# Designing a minibinder against archaeal ribosomal protein uS5

The target is archaeal small ribosomal subunit protein uS5, or a portion of it: MHVGVVQKQTDAGELTRFSAIVACGDEHGWFGIGRGKAAQMRLAIDKATRDAMLNIIPVKLGCGSWECRCNVQHSVPFKVVGKGGSVKIEIIPGPRGLGLVAGANVTMMLRLAGIRDAWTRTFGSTSTMSSTALAVYNALRNTYSIG

The starting minibinder: GKAKILIYLSPNGDDDDDDDDDDNGNYFSLENLSPEQRKKVQEVVEDFQKIFSKLWEAAIRGDREALDEFDIDLDPFDDIFEKVPKGGFVIIIS

The predicted pose of the binder on its target:
Amino acid sequence: MHVGVVQKQTDAGELTRFSAIVACGDEHGWFGIGRGKAAQMRLAIDKATRDAMLNIIPVKLGCGSWECRCNVQHSVPFKVVGKGGSVKIEIIPGPRGLGLVAGANVTMMLRLAGIRDAWTRTFGSTSTMSSTALAVYNALRNTYSIG
Amino acid sequence: GKAKILIYLSPNGDDDDDDDDDDNGNYFSLENLSPEQRKKVQEVVEDFQKIFSKLWEAAIRGDREALDEFDIDLDPFDDIFEKVPKGGFVIIIS
């Protein structure tokens, strides 16, 4: 288990509201995303966690790579695209053993969903975590597009 | 499979604002905490993971009553991280 604490320099802490983004998954085709804002850190995390529990989606896993026609569900079955704010992400099937070709945050989210091998292409500012998480979420829900 | 969680916390709560990319340069790890602080963070994370696993199982089976009824006790997070300089946020990976 790895835990990171990140500190940003801000002005007045008593006027500070916390924004929490929770990404969750079982590494086997379930993924959820939630947001919460509050004056207290614990409440922001609580709200984000509850929100994520209400937004859990199935992610269709498969082998969509032409280089790897196997029966293993290690990637996405086809290219999917998702948008969040100004961020767009494309998740492209990769051969077995490729790993996740993505930035650190996207890699962690895709791993939560159970995707082990994929290429990604990202458009827009990926430093905005809420937009990036939403883009990943929308891309993953399109693996089971319900129209 | 066991449910896992990532938590991204940002002070000043302006995620729908376009300014967030300016602020990503000031990070420090748990290595900068005292040994006592690090131990407390570890314990809180472990307790949270247990609670989260129960919530996840309820969510997957569609047990809305269990989800609505349950409040996560995160008071220990506040005790630990309110002593960190203002403007901190936490990323938790299980």

All structures and binding changes here are computed by a model, not measured.

## The strands and neighboring contacts

Trial 1 makes the binder edits Y8L, D68E and F89H. The predicted effect is neutral, so the starting sequence remains the working design. On the binder's first strand, L8 loses tyrosine's packing against target I21 but keeps the backbone hydrogen bond to it, which may explain the tolerance. Binder H89 preserves the contacts with target V6, and position 68 still only grazes target R50.

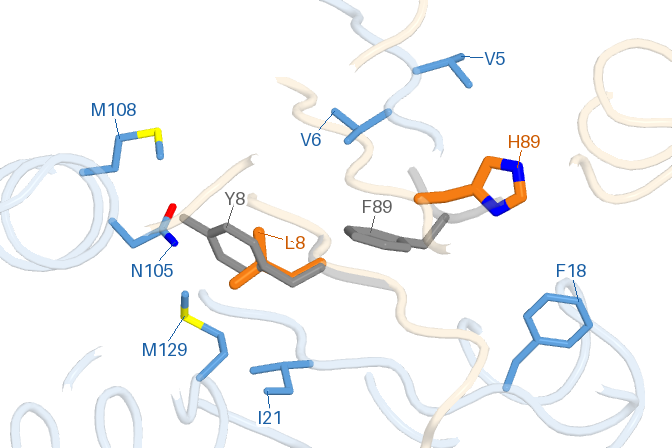
Y8L and F89H near target V6, I21 and M129, with old side chains gray, new ones orange and target residues blue. In every panel, a dashed line is a polar contact in that particular model; only those that persist from model to model count as bonds in the text.

Trial 2 combines N26K, F81L and P85A, leaving predicted binding about the same. Binder position 26 stays peripheral, while 81 lets go of target V5 and M41, and 85 of target Q7. Those contacts appear dispensable here. The edits are not kept.

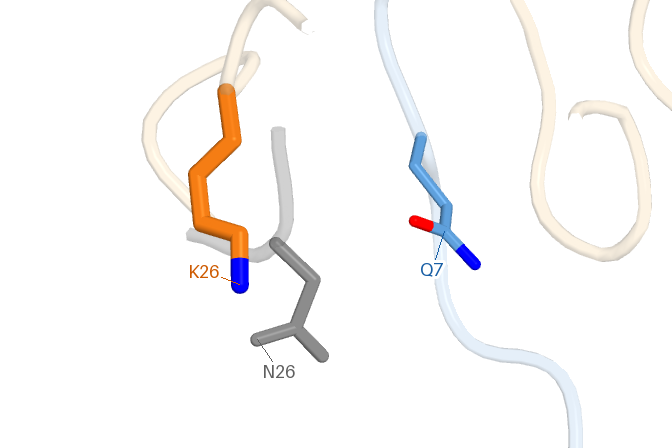
N26K beside target Q7, with the old binder laid onto the new pose.

With D20Q and F89I, trial 3 is predicted to bind more tightly and becomes the working design. The contacts do not explain why: binder Q20 gains only a light touch on target S127, while second-strand I89 loses both the packing and the backbone hydrogen bond with target V6.

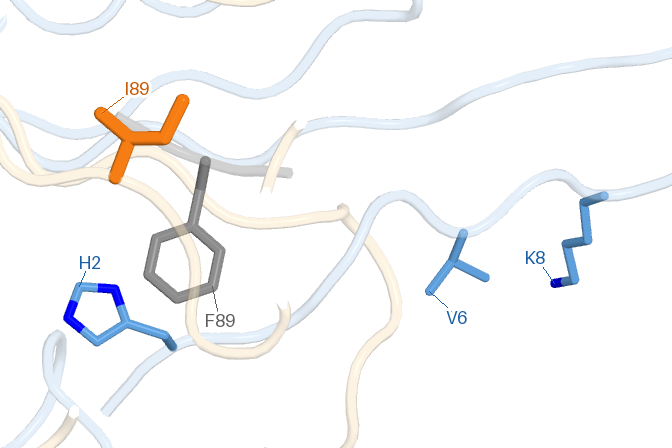
F89I near target H2, V6 and K8.

Trial 4 introduces Y8F, D18E and W56F. The predicted effect is positive, and all three carry forward. Binder F8 still lies against target I21, N105, M108 and M129, and first-helix F56 against target C24, G25, D26, W30 and I56, so a plain aromatic ring seems sufficient at both sites. In the binder's acidic loop, position 18 trades a backbone hydrogen bond to target S127 for a salt bridge with target K8. No edit can be credited alone.

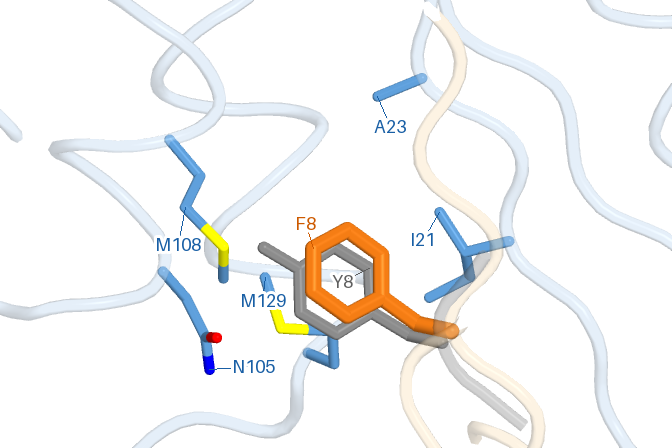
Y8F among target I21, N105, M108 and M129.

Trial 5, with I7S, F28Y and L67V, is far less likely to bind, by the model, and is discarded. Beforehand, binder I7 rests on target V22 and I45, binder F28 on target V5, and binder L67 on target M53. The variant cannot be placed reliably, so its contacts are unknown. A small, polar serine facing a hydrophobic patch is one plausible cause.

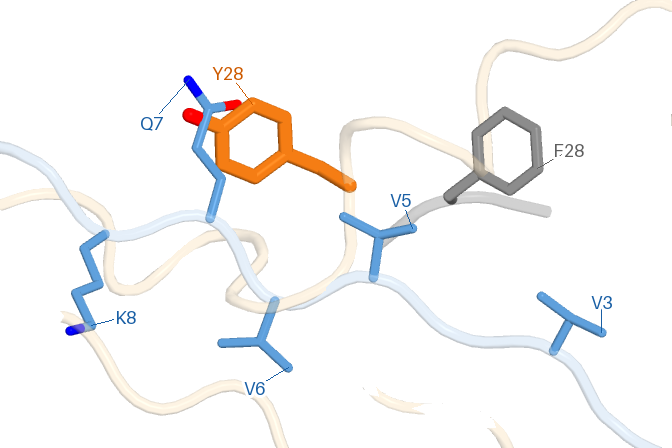
F28Y near target V3, V5 and Q7, with the variant laid onto the earlier design's pose.

Trial 6 makes N12L, G25Y and L67V, and is predicted to bind more tightly. At the end of the binder's first strand, N12 only brushes target R17, whereas L12 forms a backbone hydrogen bond with it and lies against target R17, F18, S19 and K37. Binder Y25 reaches target V6 and N105, where glycine has no lasting contact. Binder V67 keeps target M53 and adds a backbone hydrogen bond to target R50. The added packing probably helps, and all three edits stay.

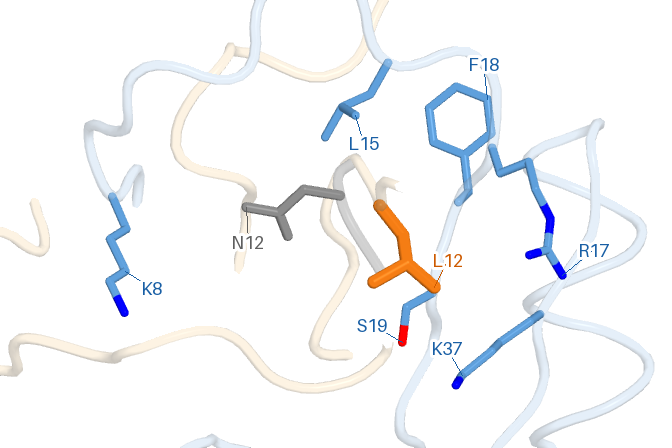
N12L beside target R17, F18, S19 and K37.

## The flanking loops

Trial 7 tests P85K alone, and the predicted effect is negative. This binder loop position moves from target Q7 to M41, while binder L9 loses that methionine and binder F77 loses target I45. Since alanine is tolerated in trial 2, the long, charged lysine disturbing its neighbors is a likelier cause than the loss of proline. The working design keeps P85.

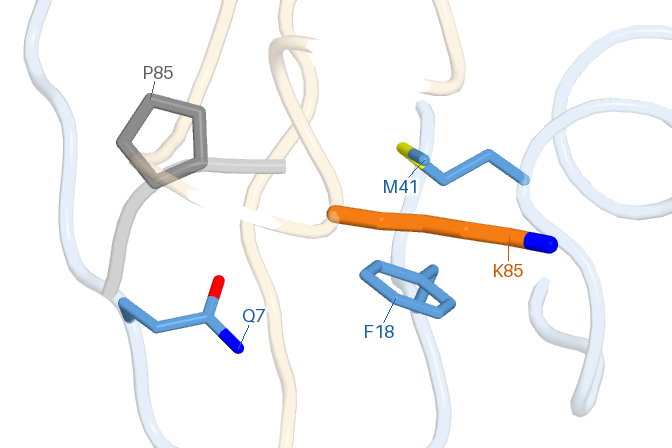
P85K near target Q7, F18 and M41, with the old binder superimposed on the new pose.

A3H, F28L and I60M make up trial 8, which is predicted to bind much more weakly and is dropped. Binder H3 remains marginal, M60 still meets target W30, and binder L28 exchanges packing on target V5 for a backbone hydrogen bond with target V3. Packing on target S19, V22 and T49 is lost elsewhere, but no single edit clearly accounts for the decline.

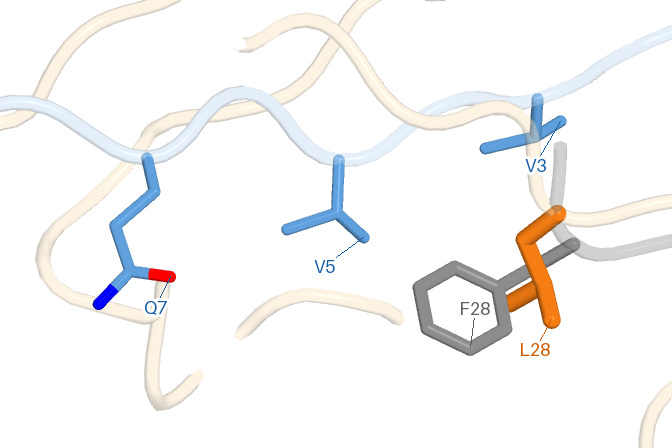
F28L near target V3, V5 and Q7.

Trial 9 brings L30I, R64L and G87E, with a neutral predicted effect. Binder position 30 still skims target V3, and 64 still rests on target L54. Binder E87 replaces glycine's backbone hydrogen bond to target K8 with packing. New contacts from the acidic loop may offset the losses, and the working design is unchanged.

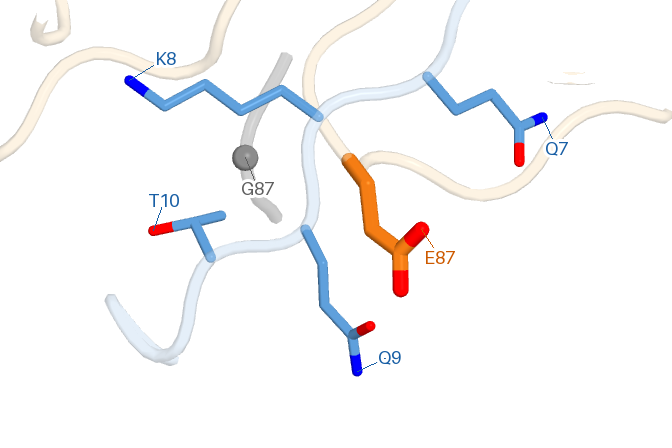
G87E near target Q7, K8 and Q9, with the old binder laid onto the new pose.

## The first strand, first helix and loops

Trial 10 pairs I7M with F48E, and the predicted effect is strongly negative. Binder M7 keeps target I45 but loses target V22. In the binder's first helix, E48 gives up phenylalanine's light contact with target T49. Methionine may fit less well than branched isoleucine, or a carboxylate may be costly beside this largely nonpolar surface. Neither edit is kept.

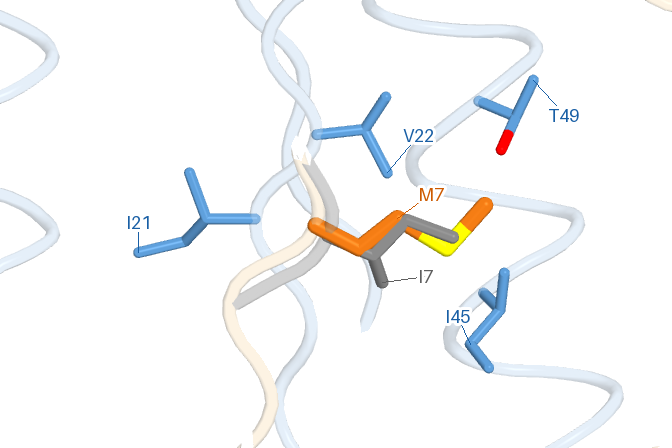
I7M among target I21, V22, I45 and T49.

Carrying F8K and I93L, trial 11 is much less likely to bind, by the model, and is set aside. Binder K8 retains the backbone hydrogen bond to target I21 and packing on target M129, but no longer packs against target I21 or N105. Binder position 93 loses only a faint touch on target H2. Leucine is tolerated at binder position 8 in trial 1, so charge in a hydrophobic site is the main suspect.

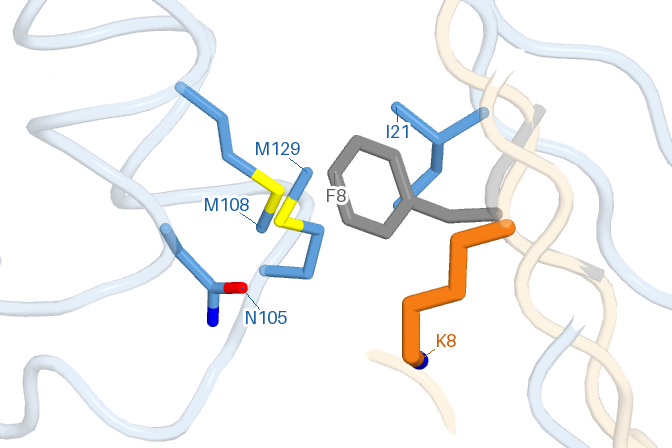
F8K among target I21, N105, M108 and M129.

Trial 12 makes E18Q and G87V, and is predicted to bind far more weakly, so neither stays. Binder position 18 has no stable contact before or after. Binder V87 touches target Q7 and loses the backbone hydrogen bond to target K8. Glutamate loses that bond too in trial 9, without a net penalty, so the contacts fall short of an explanation. Perhaps β-branched valine strains the loop.

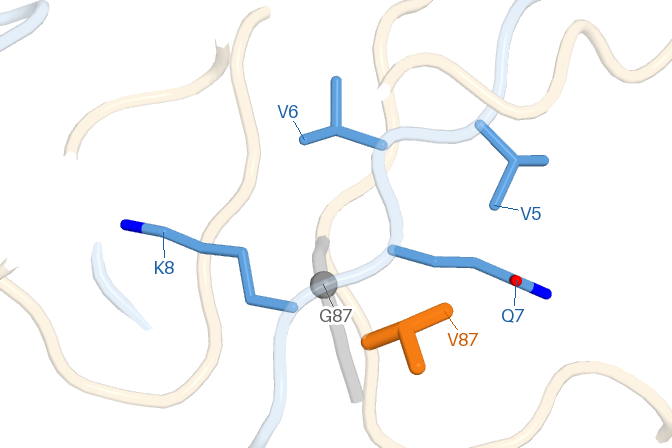
G87V near target Q7 and K8, with the old binder superimposed on the new pose.

Trial 13 combines N26K, F48Y and I72V. It is more likely to bind, by the model, and becomes the working design. Where binder F48 only grazes target T49, Y48 packs against it and forms a hydrogen bond, suggesting that its hydroxyl suits the threonine. Binder K26 and V72 make no persistent contacts. The pose also shifts, so the gain cannot be assigned to tyrosine alone.

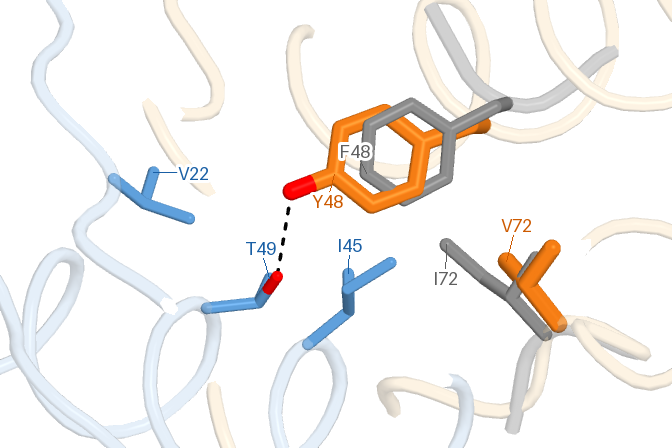
F48Y and I72V near target V22, I45 and T49.

For trial 14, with Q20R, F56W and L74V, the predicted effect is strongly negative. The pose shifts, binder R20 loses glutamine's backbone hydrogen bond with target M129, and the shorter binder V74 loses leucine's packing on target R42, I45 and D46. Binder W56 keeps its partners and adds target M53, so the loop edits seem the likelier causes. None carries forward.

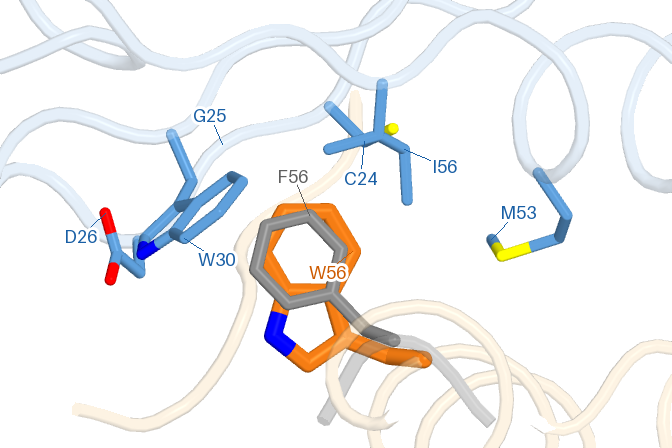
F56W among target C24, W30, M53 and I56.

## The acidic loop

Trial 15 changes only D22V and is predicted to bind more tightly. Binder V22 keeps the backbone hydrogen bond to target N105 and the packing on target M129. It gives up aspartate's hydrogen bond to target T132, but packs against target T132 and S127 and pairs its backbone with the latter. A small hydrophobic group apparently suits this site better than a carboxylate, which is costly to strip of water. The edit is kept.

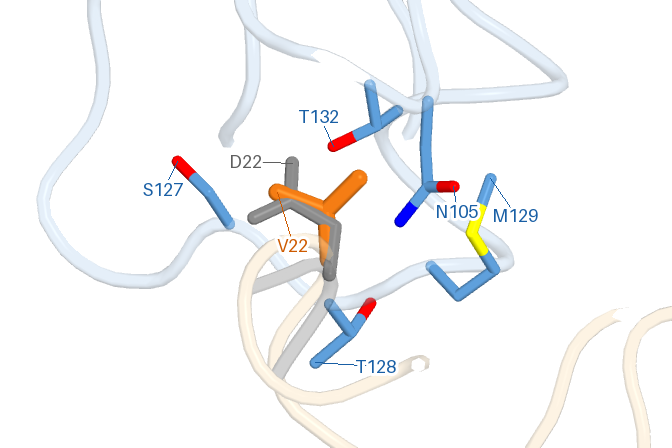
D22V among target N105, S127, M129 and T132.

Trial 16 tests Y25S, which is less likely to bind, by the model. Binder Y25 lies on target M129 and makes a backbone hydrogen bond to target N105, while serine does neither. The pose shifts and binder Q20 loses its bond with target M129, suggesting that the ring helps seat the loop. Tyrosine stays.

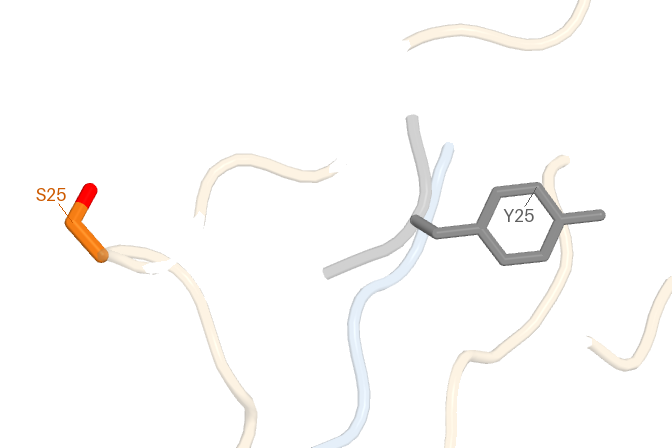
Y25S, with the old binder laid onto the new pose and no target residue near enough to draw.

## The whole interface

The best design comes from trial 15 and is predicted to bind far more tightly than the start, with a confidently modelled interface. It carries Y8F, N12L, D18E, D20Q, D22V, G25Y, N26K, F48Y, W56F, L67V, I72V and F89I.

Its sequence: GKAKILIFLSPLGDDDDEDQDVDNYKYFSLENLSPEQRKKVQEVVEDYQKIFSKLFEAAIRGDREAVDEFDVDLDPFDDIFEKVPKGGIVIIIS

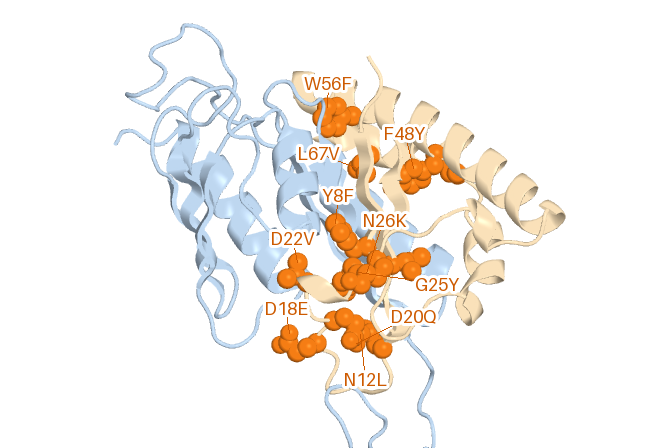
The final complex, with the target pale blue, the binder pale orange and side chains that differ from the start as orange spheres.

The predictions favor a binder strand that pairs its backbone with target R17 through G25 and carries hydrophobic side chains: leucine at 6, 9 and 12, isoleucine at 7 against target V22 and I45, and phenylalanine at 8 against target I21 and M129. On the binder's first helix they favor aromatics, with Y48 hydrogen bonding to target T49, and binder F52 and F56 covering target C24, W30, M53 and I56. Binder L74 packs beside target R42, which forms salt bridges with binder D75 and D78, although these aspartates are never varied.

The clearest evidence, from single edits, favors binder valine at 22 and tyrosine at 25, both near target N105 and M129, and disfavors lysine at 85. Less certainly, because the edits come in groups, the predictions argue against serine or methionine at binder position 7, lysine at 8, glutamate at 48, and valine at 74 or 87.